Scientist: What surface does this nanobody cover on its target, a DUF1878 family protein from Bacillus? Here are the sequences, each numbered sequentially, with no antibody scheme.

Target: MNLNGEKQEVFDLGIELYEFYAAEELKNTDPFFAAARMKLYKSVLALAVNHDDLNEEEMTKIESLEDYEKILSTLPNNHLARRYYQGFQNVTPIIKSCVMADFRVSMQQFWSLIEKVLEKDSD

Starting nanobody: QVQLVESGGGLVQAGGSLRLSCAASGITFSDYNLGWYRQAPGKERELVAGIARIRNFKYYADSVKGRFTISRDNAKNTVYLQMNSLKPEDTAVYYCAALNLQYGGSVYWGQGTQVTVSS

Folding the sequences together gives this model.
């Protein structure tokens, strides 16, 4: 499933905003860990851009990858959020474990950035 | 060999203005997202303003919205930060950065320029 033109612009802005906030972390972070976090971020961003019913309360209930996978299971197989998530699942078990150790913190950071993107697109 | 060189910092009274410049060699700024960051003593470095390579979208921290303006001149390979209505809390070392994380990840930082706003 491809994003339409308007949603693609919002998604692209979300990627660029993440780059600005990740810049300092990249300097001091294992490149493979940083890449894995970005794949997870892209999955969450794709979900937020394409999921009209997902609200802040539902995002705060995502405390584990299992919670997130349940949400993804309700989506079409070709949905971008699922496709980016598959890229994340294919990282090595060690890198995946590192991302999972900070999962709640990562999700809070991702949501903070996504809210900024959605606010800039609100007309 | 990549170099980013900031200039335009200094001492200014509250309410005053400064314009920061960052000139690059060794890279072509049109291929990069460009950002201004700042770090005050005892604090972590924070994003102040960004200008995207795609469509020149601009981002500003809430604390500087309406007062600061980021711009780029790709022909001069330079990014600017116009800072108006300066406040003492804007006192920090300001850094420019060139970012492209989508194709293997590149982040280049300048050495920083001091901005001091006196009351």
């Amino acid at each position: 499933m491809n994003l339409n033109g308007e949603k693609q612009e919002v998604f692209d802005l979300g990627i660029e905003l993440y780059e600005f906030y990740a810049a300092e972390e990249l300097k001091n972070t294992d490149p493979f860990f940083a890449a894995a976090r970005m794949k997870l971020y892209k999955s969450v961003l794709a979900l937020a851009v394409n999921h009209d019913d997902l609200n802040e309360e539902e995002m705060t209930k995502i405390e584990s990858l299992e919670d997130y996978e349940k949400i993804l299971s309700t989506l079409p197989n070709n949905h971008l959020a699922r496709r980016y998530y598959q890229g994340f699942q294919n990282v090595t078990p060690i890198i995946k474990s590192c991302v999972m150790a900070d999962f709640r913190v990562s999700m809070q950071q991702f949501w903070s950035l996504i809210e900024k993107v959605l606010e800039k697109d609100s007309d | 060999q990549v170099q980013l060189v900031e200039s335009g910092g200094g001492l200014v009274q509250a309410g005053g203005s400064l314009r920061l410049s960052c000139a690059a060699s060794g890279i072509t700024f049109s291929d990069y997202n460009l950002g201004w960051y700042r770090q005050a003593p005892g604090k972590e470095r924070e994003l102040v303003a960004g200008i995207a390579r795609i469509r020149n979208f601009k981002y500003y921290a809430d604390s500087v919205k309406g007062r600061f303006t980021i711009s780029r001149d790709n022909a001069k390979n330079t990014v600017y930060l116009q800072m108006n209505s300066l406040k003492p809390e804007d006192t920090a070392v300001y850094y420019c950065a060139a970012l492209n994380l989508q194709y293997g990840g590149s982040v280049y930082w300048g050495q920083g320029t001091q901005v001091t706003v006196s009351s």

Colleague: It covers a helical face where the target's acidic E9, E16, E19 and E24 border hydrophobic L13, L17, F20 and Y21, with K116 nearby. All structures are computed, and every verdict on binding comes from a predicted interface score, not a measurement.

Scientist: What happens with G50L and R55V in CDR2, plus Q102L in CDR3?

Colleague: This variant is predicted to impair binding, so the starting sequence remains the working design. Binder G50 and Q102 only graze the target, whereas R55 forms a salt bridge with target E9. No reliable pose emerges, leaving the cause unclear.

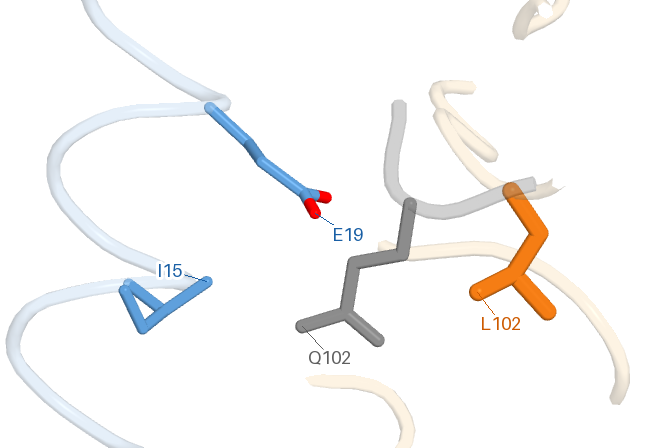
Q102L, overlaid on the earlier pose near target I15 and E19, with the old side chain gray, the new one orange and target residues blue. These views use one predicted model apiece and draw its polar contacts as dashes; the text follows the consensus of the predictions, so the two can differ.

Scientist: And G50M, R53S and Y59W, all in CDR2?

Colleague: The variant is inferior by the score and cannot be placed with confidence. Serine gives up R53's salt bridge to target E19, and tryptophan lacks the hydroxyl of Y59, which hydrogen-bonds to target Y21. Both variants enlarging G50 fare poorly, so space there may be limited.

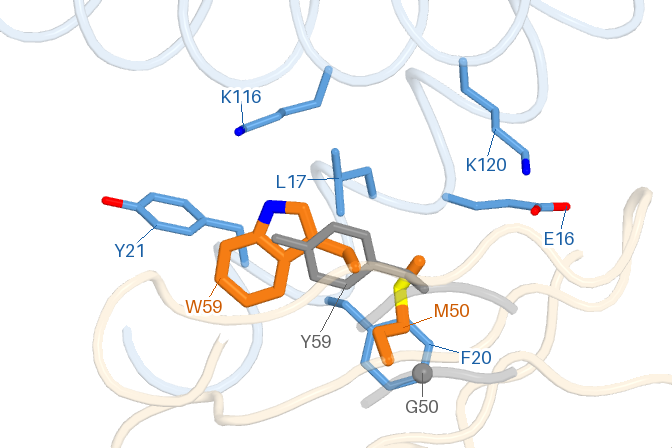
Y59W and G50M with target E16, L17, F20, Y21, K116 and K120.

Scientist: What about G35V in CDR1 with L101N in CDR3?

Colleague: They are predicted to impair binding, again without a dependable pose. Valine adds bulk where glycine skims target F20, while asparagine makes polar a position that rests against target E19 and L26. Either could matter.

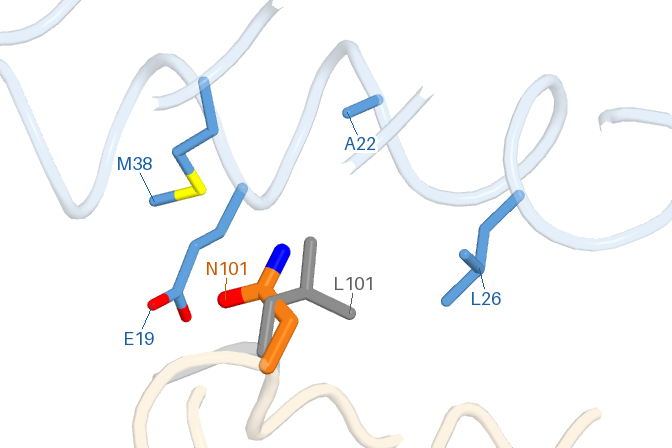
L101N, overlaid on the earlier pose near target E19, A22, L26 and M38.

Scientist: How do L34M in CDR1, A52I and L101F fare?

Colleague: They are predicted to improve binding greatly, and this becomes the working design. Where A52 hardly reaches the target, isoleucine lies against L13, E16, L17 and F20, plausibly filling a hydrophobic gap. M34 stays peripheral, and F101 meets target E16 instead of E19 and L26. The pose shifts: binder N33 and R53 switch from E19 to E16, and framework Y37 settles against F20. No single substitution can take the credit.

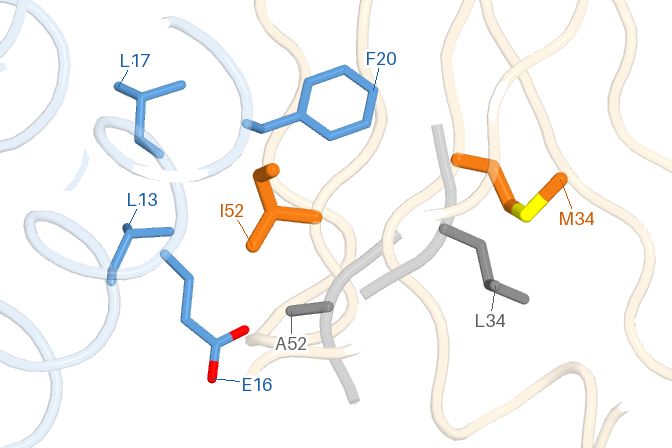
A52I and L34M with target L13, E16, L17 and F20.

Scientist: What do R53A and I54V do?

Colleague: That variant is far inferior by the score, with no trustworthy pose. Alanine cannot keep the salt bridge to target E16, and valine shortens a side chain touching target E9, D12, L13 and E16. Charge pairing and packing probably both suffer.

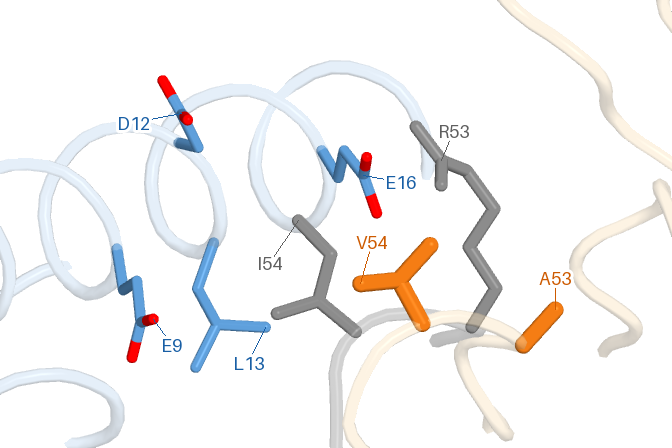
I54V and R53A with target E9, D12, L13 and E16.

Scientist: And R55L with K58R, also in CDR2?

Colleague: The pair is predicted to improve binding and is carried forward. L55 still lies against target E9 but forms no salt bridge, so that charge pair appears dispensable. Position 58 has no stable target contact before or after. Binder Y59 gains packing against target Y21, though the contacts do not fully explain the gain.

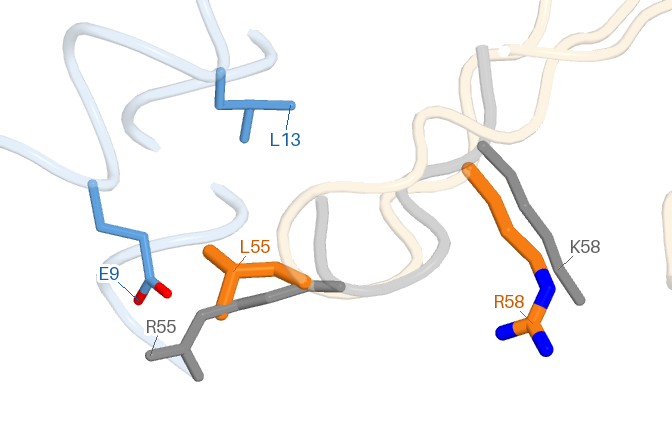
R55L and K58R with target E9 and L13.

Scientist: What about G104R and V107L in CDR3?

Colleague: This variant is superior by the score and becomes the working design. Glycine had no lasting contact, but arginine lies along target E19 and pairs with its charge. Leucine keeps valine's contact with target A23 and also reaches F20. Both suit their surroundings, so either may contribute. Binder A97 leaves F20, while the backbone of framework Y60 gains a hydrogen bond to target K116.

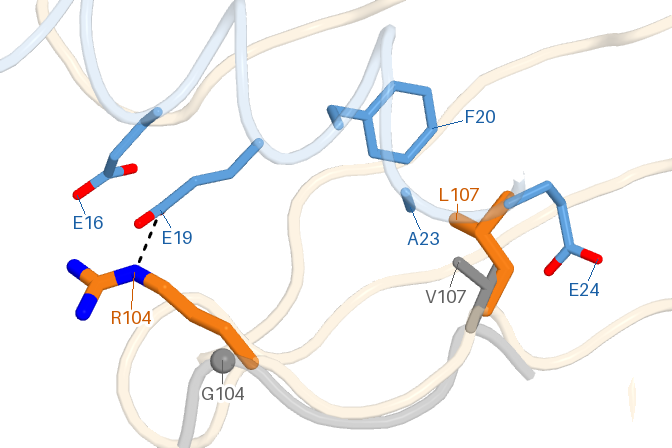
V107L and G104R with target E16, E19, F20, A23 and E24.

Scientist: Does anything change with F101Y and S106R in the same loop?

Colleague: The result is about level by the score, and neither is kept. Tyrosine meets target E16 as phenylalanine does, and arginine meets target K27 as serine does. Neither adds a bond, and binder Y60 loses its link to K116.

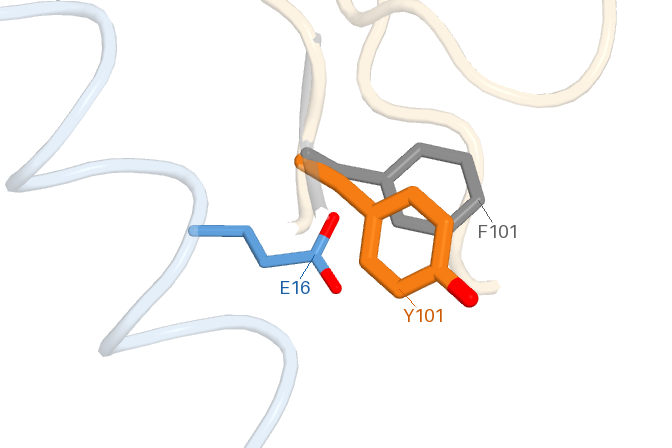
F101Y with target E16.

Scientist: How about I54R and R104H?

Colleague: They are predicted to impair binding severely, and the pose is uncertain. Arginine might seem suited to the target's acids, but it replaces compact packing that includes L13. Histidine is shorter than R104 and mostly neutral, so it probably cannot sustain the E19 salt bridge.

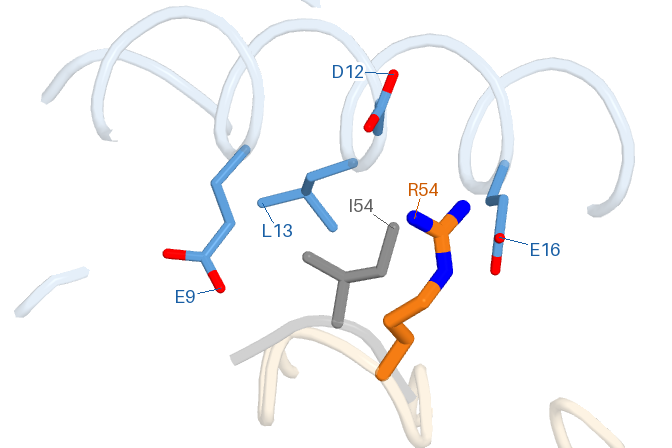
I54R, overlaid on the earlier pose near target E9, D12, L13 and E16.

Scientist: And leucine twice, R53L and I54L?

Colleague: The variant is inferior by the score. L53 loses the salt bridge and any steady contact. L54 keeps target D12 and L13 but misses E9 and E16, suggesting that branching matters as well as hydrophobicity. Binder contacts with target Y21, K27 and K116 also drop away.

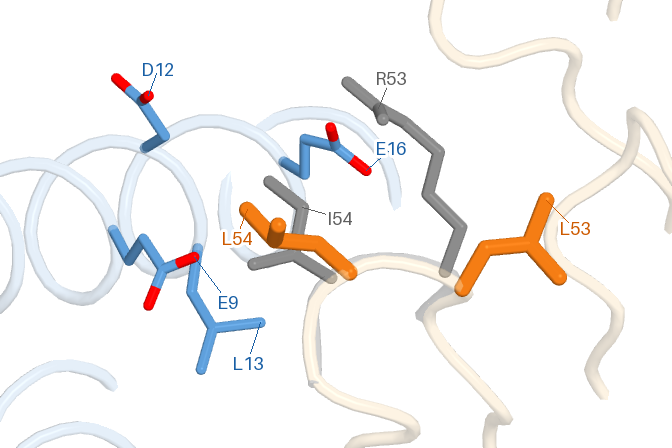
I54L and R53L with target E9, D12, L13 and E16.

Scientist: What comes of I52V with A98E in CDR3?

Colleague: They are predicted to impair binding sharply, leaving no convincing pose. Valine trims the side chain covering target L13, L17 and F20. Glutamate puts a negative charge where alanine brushes F20, likely a poor match for a hydrophobic spot on an acidic face.

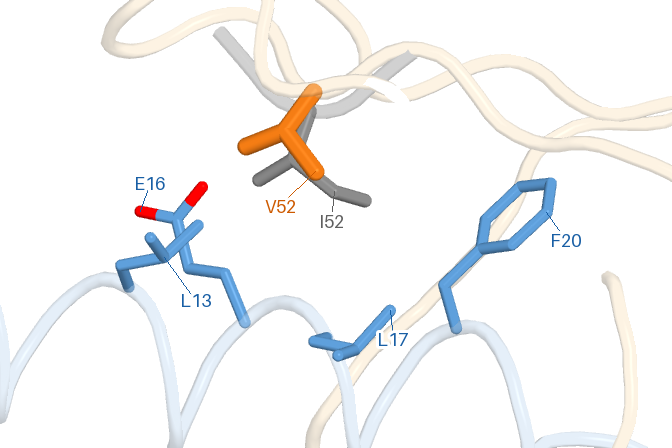
I52V, overlaid on the earlier pose near target L13, E16, L17 and F20.

Scientist: What about I52L, F57W and R104E?

Colleague: By the score, this variant is far inferior. L52 retains isoleucine's partners and adds target E16. W57, in CDR2, keeps target L13 and K116 but trades V117 for L17 and K120. E104 lets go of target E19, as expected for like charges. That reversal is the clearest suspect, though it is not isolated.

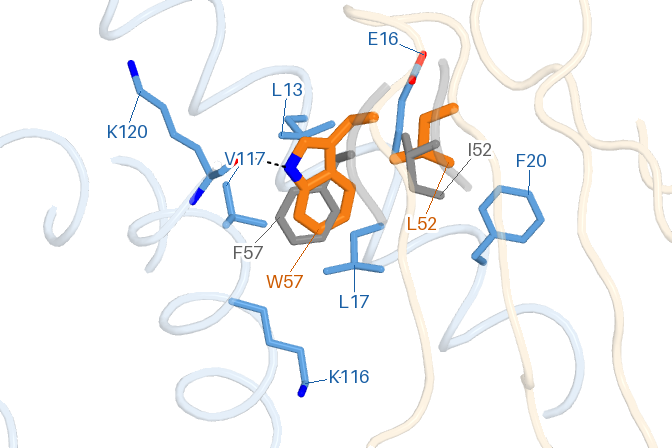
F57W and I52L with target L13, E16, L17, F20, K116, V117 and K120.

Scientist: And G35P, F57L and L99Q?

Colleague: Together they are predicted to impair binding greatly. Proline presses against target F20, while binder Y37 loses both its packing there and its hydrogen bond to that backbone. L57 touches target L13 and L17 but no longer spans to K116 and V117. Q99, in CDR3, stays on F20 and swaps packing against E19 for a hydrogen bond to its backbone. The new contacts apparently do not repay the losses.

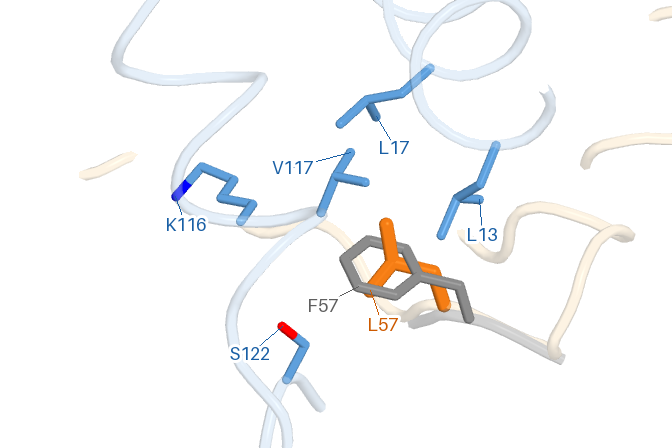
F57L with target L13, L17, K116, V117 and S122.

Scientist: What happens with I52A and I54V?

Colleague: The variant is far inferior by the score and has no settled pose. Both substitutions shrink side chains that meet target L13, presumably leaving the hydrophobic patch underfilled.

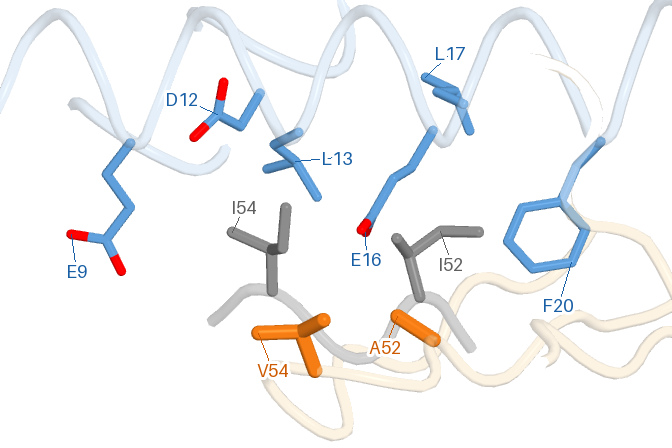
I52A and I54V with target E9, D12, L13, E16, L17 and F20.

Scientist: And I52A with N33S in CDR1?

Colleague: This pair is predicted to impair binding heavily. Serine preserves asparagine's hydrogen bond to target E16 and its contact with F20, but alanine only grazes E16 and F20. The pose moves, separating binder Y37's ring from F20 and binder F57 from K116. Since position 33 keeps its contacts, the lost isoleucine is the likelier cause.

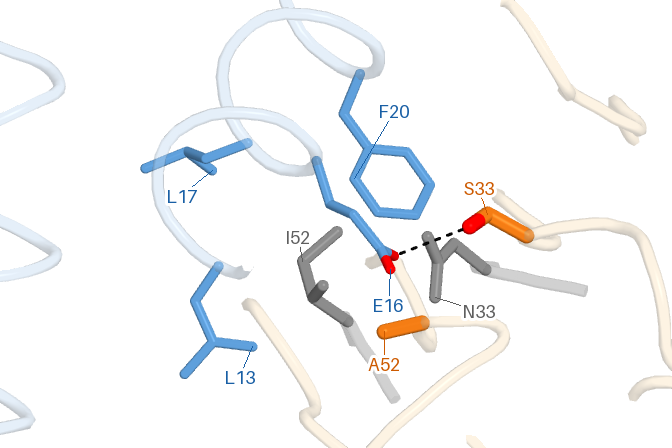
I52A and N33S with target L13, E16, L17 and F20.

Scientist: How do G35W and R104Y compare?

Colleague: They are far inferior by the score, with no credible pose. Tryptophan may crowd target F20, and tyrosine offers no positive charge to target E19.

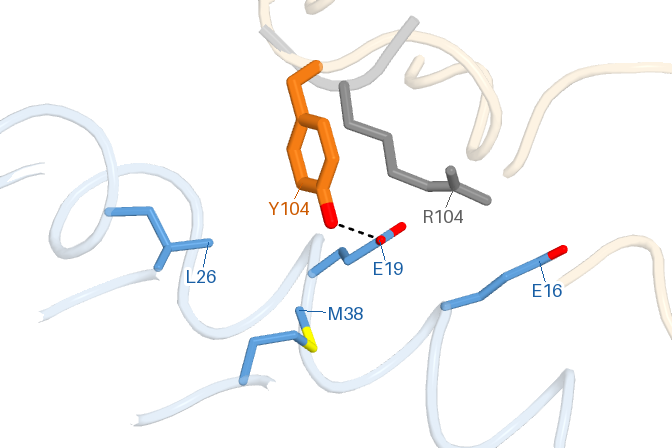
R104Y with target E16, E19, L26 and M38.

Scientist: What about G35R and L99Y?

Colleague: They are predicted to impair binding markedly, and the placement is unresolved. Both add bulk beside target F20, where glycine leaves room and leucine already packs. Every replacement of G35 comes in a poorer variant, though always alongside other substitutions.

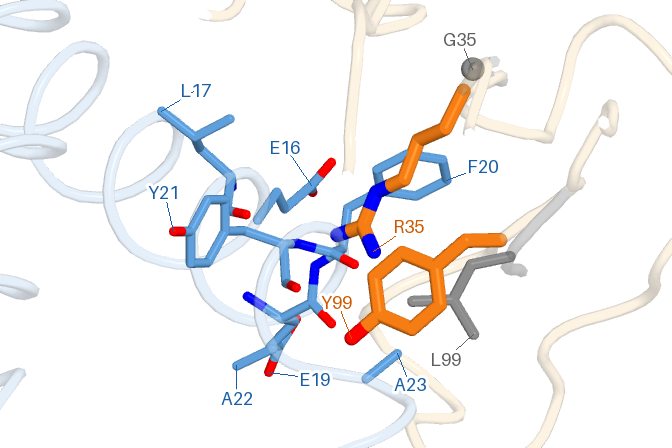
L99Y and G35R, overlaid on the earlier pose near target E16, L17, E19, F20, Y21 and A23.

Scientist: Which design is best overall?

Colleague: The one carrying L34M, A52I, R55L, K58R, L101F, G104R and V107L. It has a confidently modelled interface and is predicted to bind far better than the start.

Final nanobody: QVQLVESGGGLVQAGGSLRLSCAASGITFSDYNMGWYRQAPGKERELVAGIIRILNFRYYADSVKGRFTISRDNAKNTVYLQMNSLKPEDTAVYYCAALNFQYRGSLYWGQGTQVTVSS

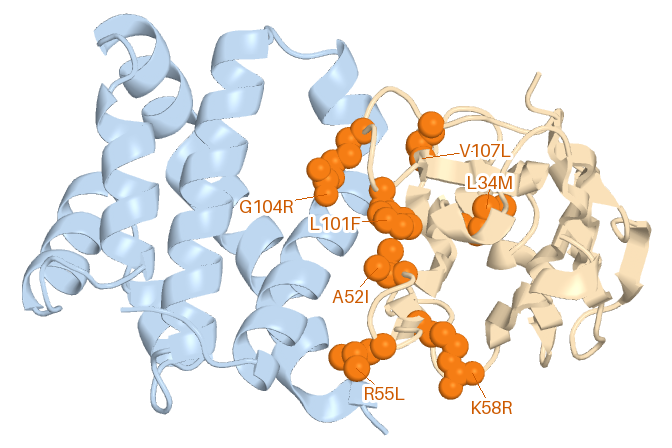
The whole final complex, with the target pale blue, the binder pale orange and the side chains that differ from the start as orange spheres.

Scientist: So what does this target want from a binder?

Colleague: The predictions favor close hydrophobic packing with well-placed positive charges around it. Binder I52 covers target L13, L17 and F20, with I54 alongside on L13. Binder Y37, L47, L99 and L107 surround F20, while aromatic F57 and Y59 span to target K116, which pairs with binder D62. Arginines at 53 and 104 suit target E16 and E19, whereas leucine suffices at 55.

They disfavor shrinking or reshaping the isoleucines at 52 and 54, removing the positive charge at 53 or 104, adding an acid at 98, and enlarging glycines 35 and 50. Because the substitutions come in groups, each of these preferences remains an inference.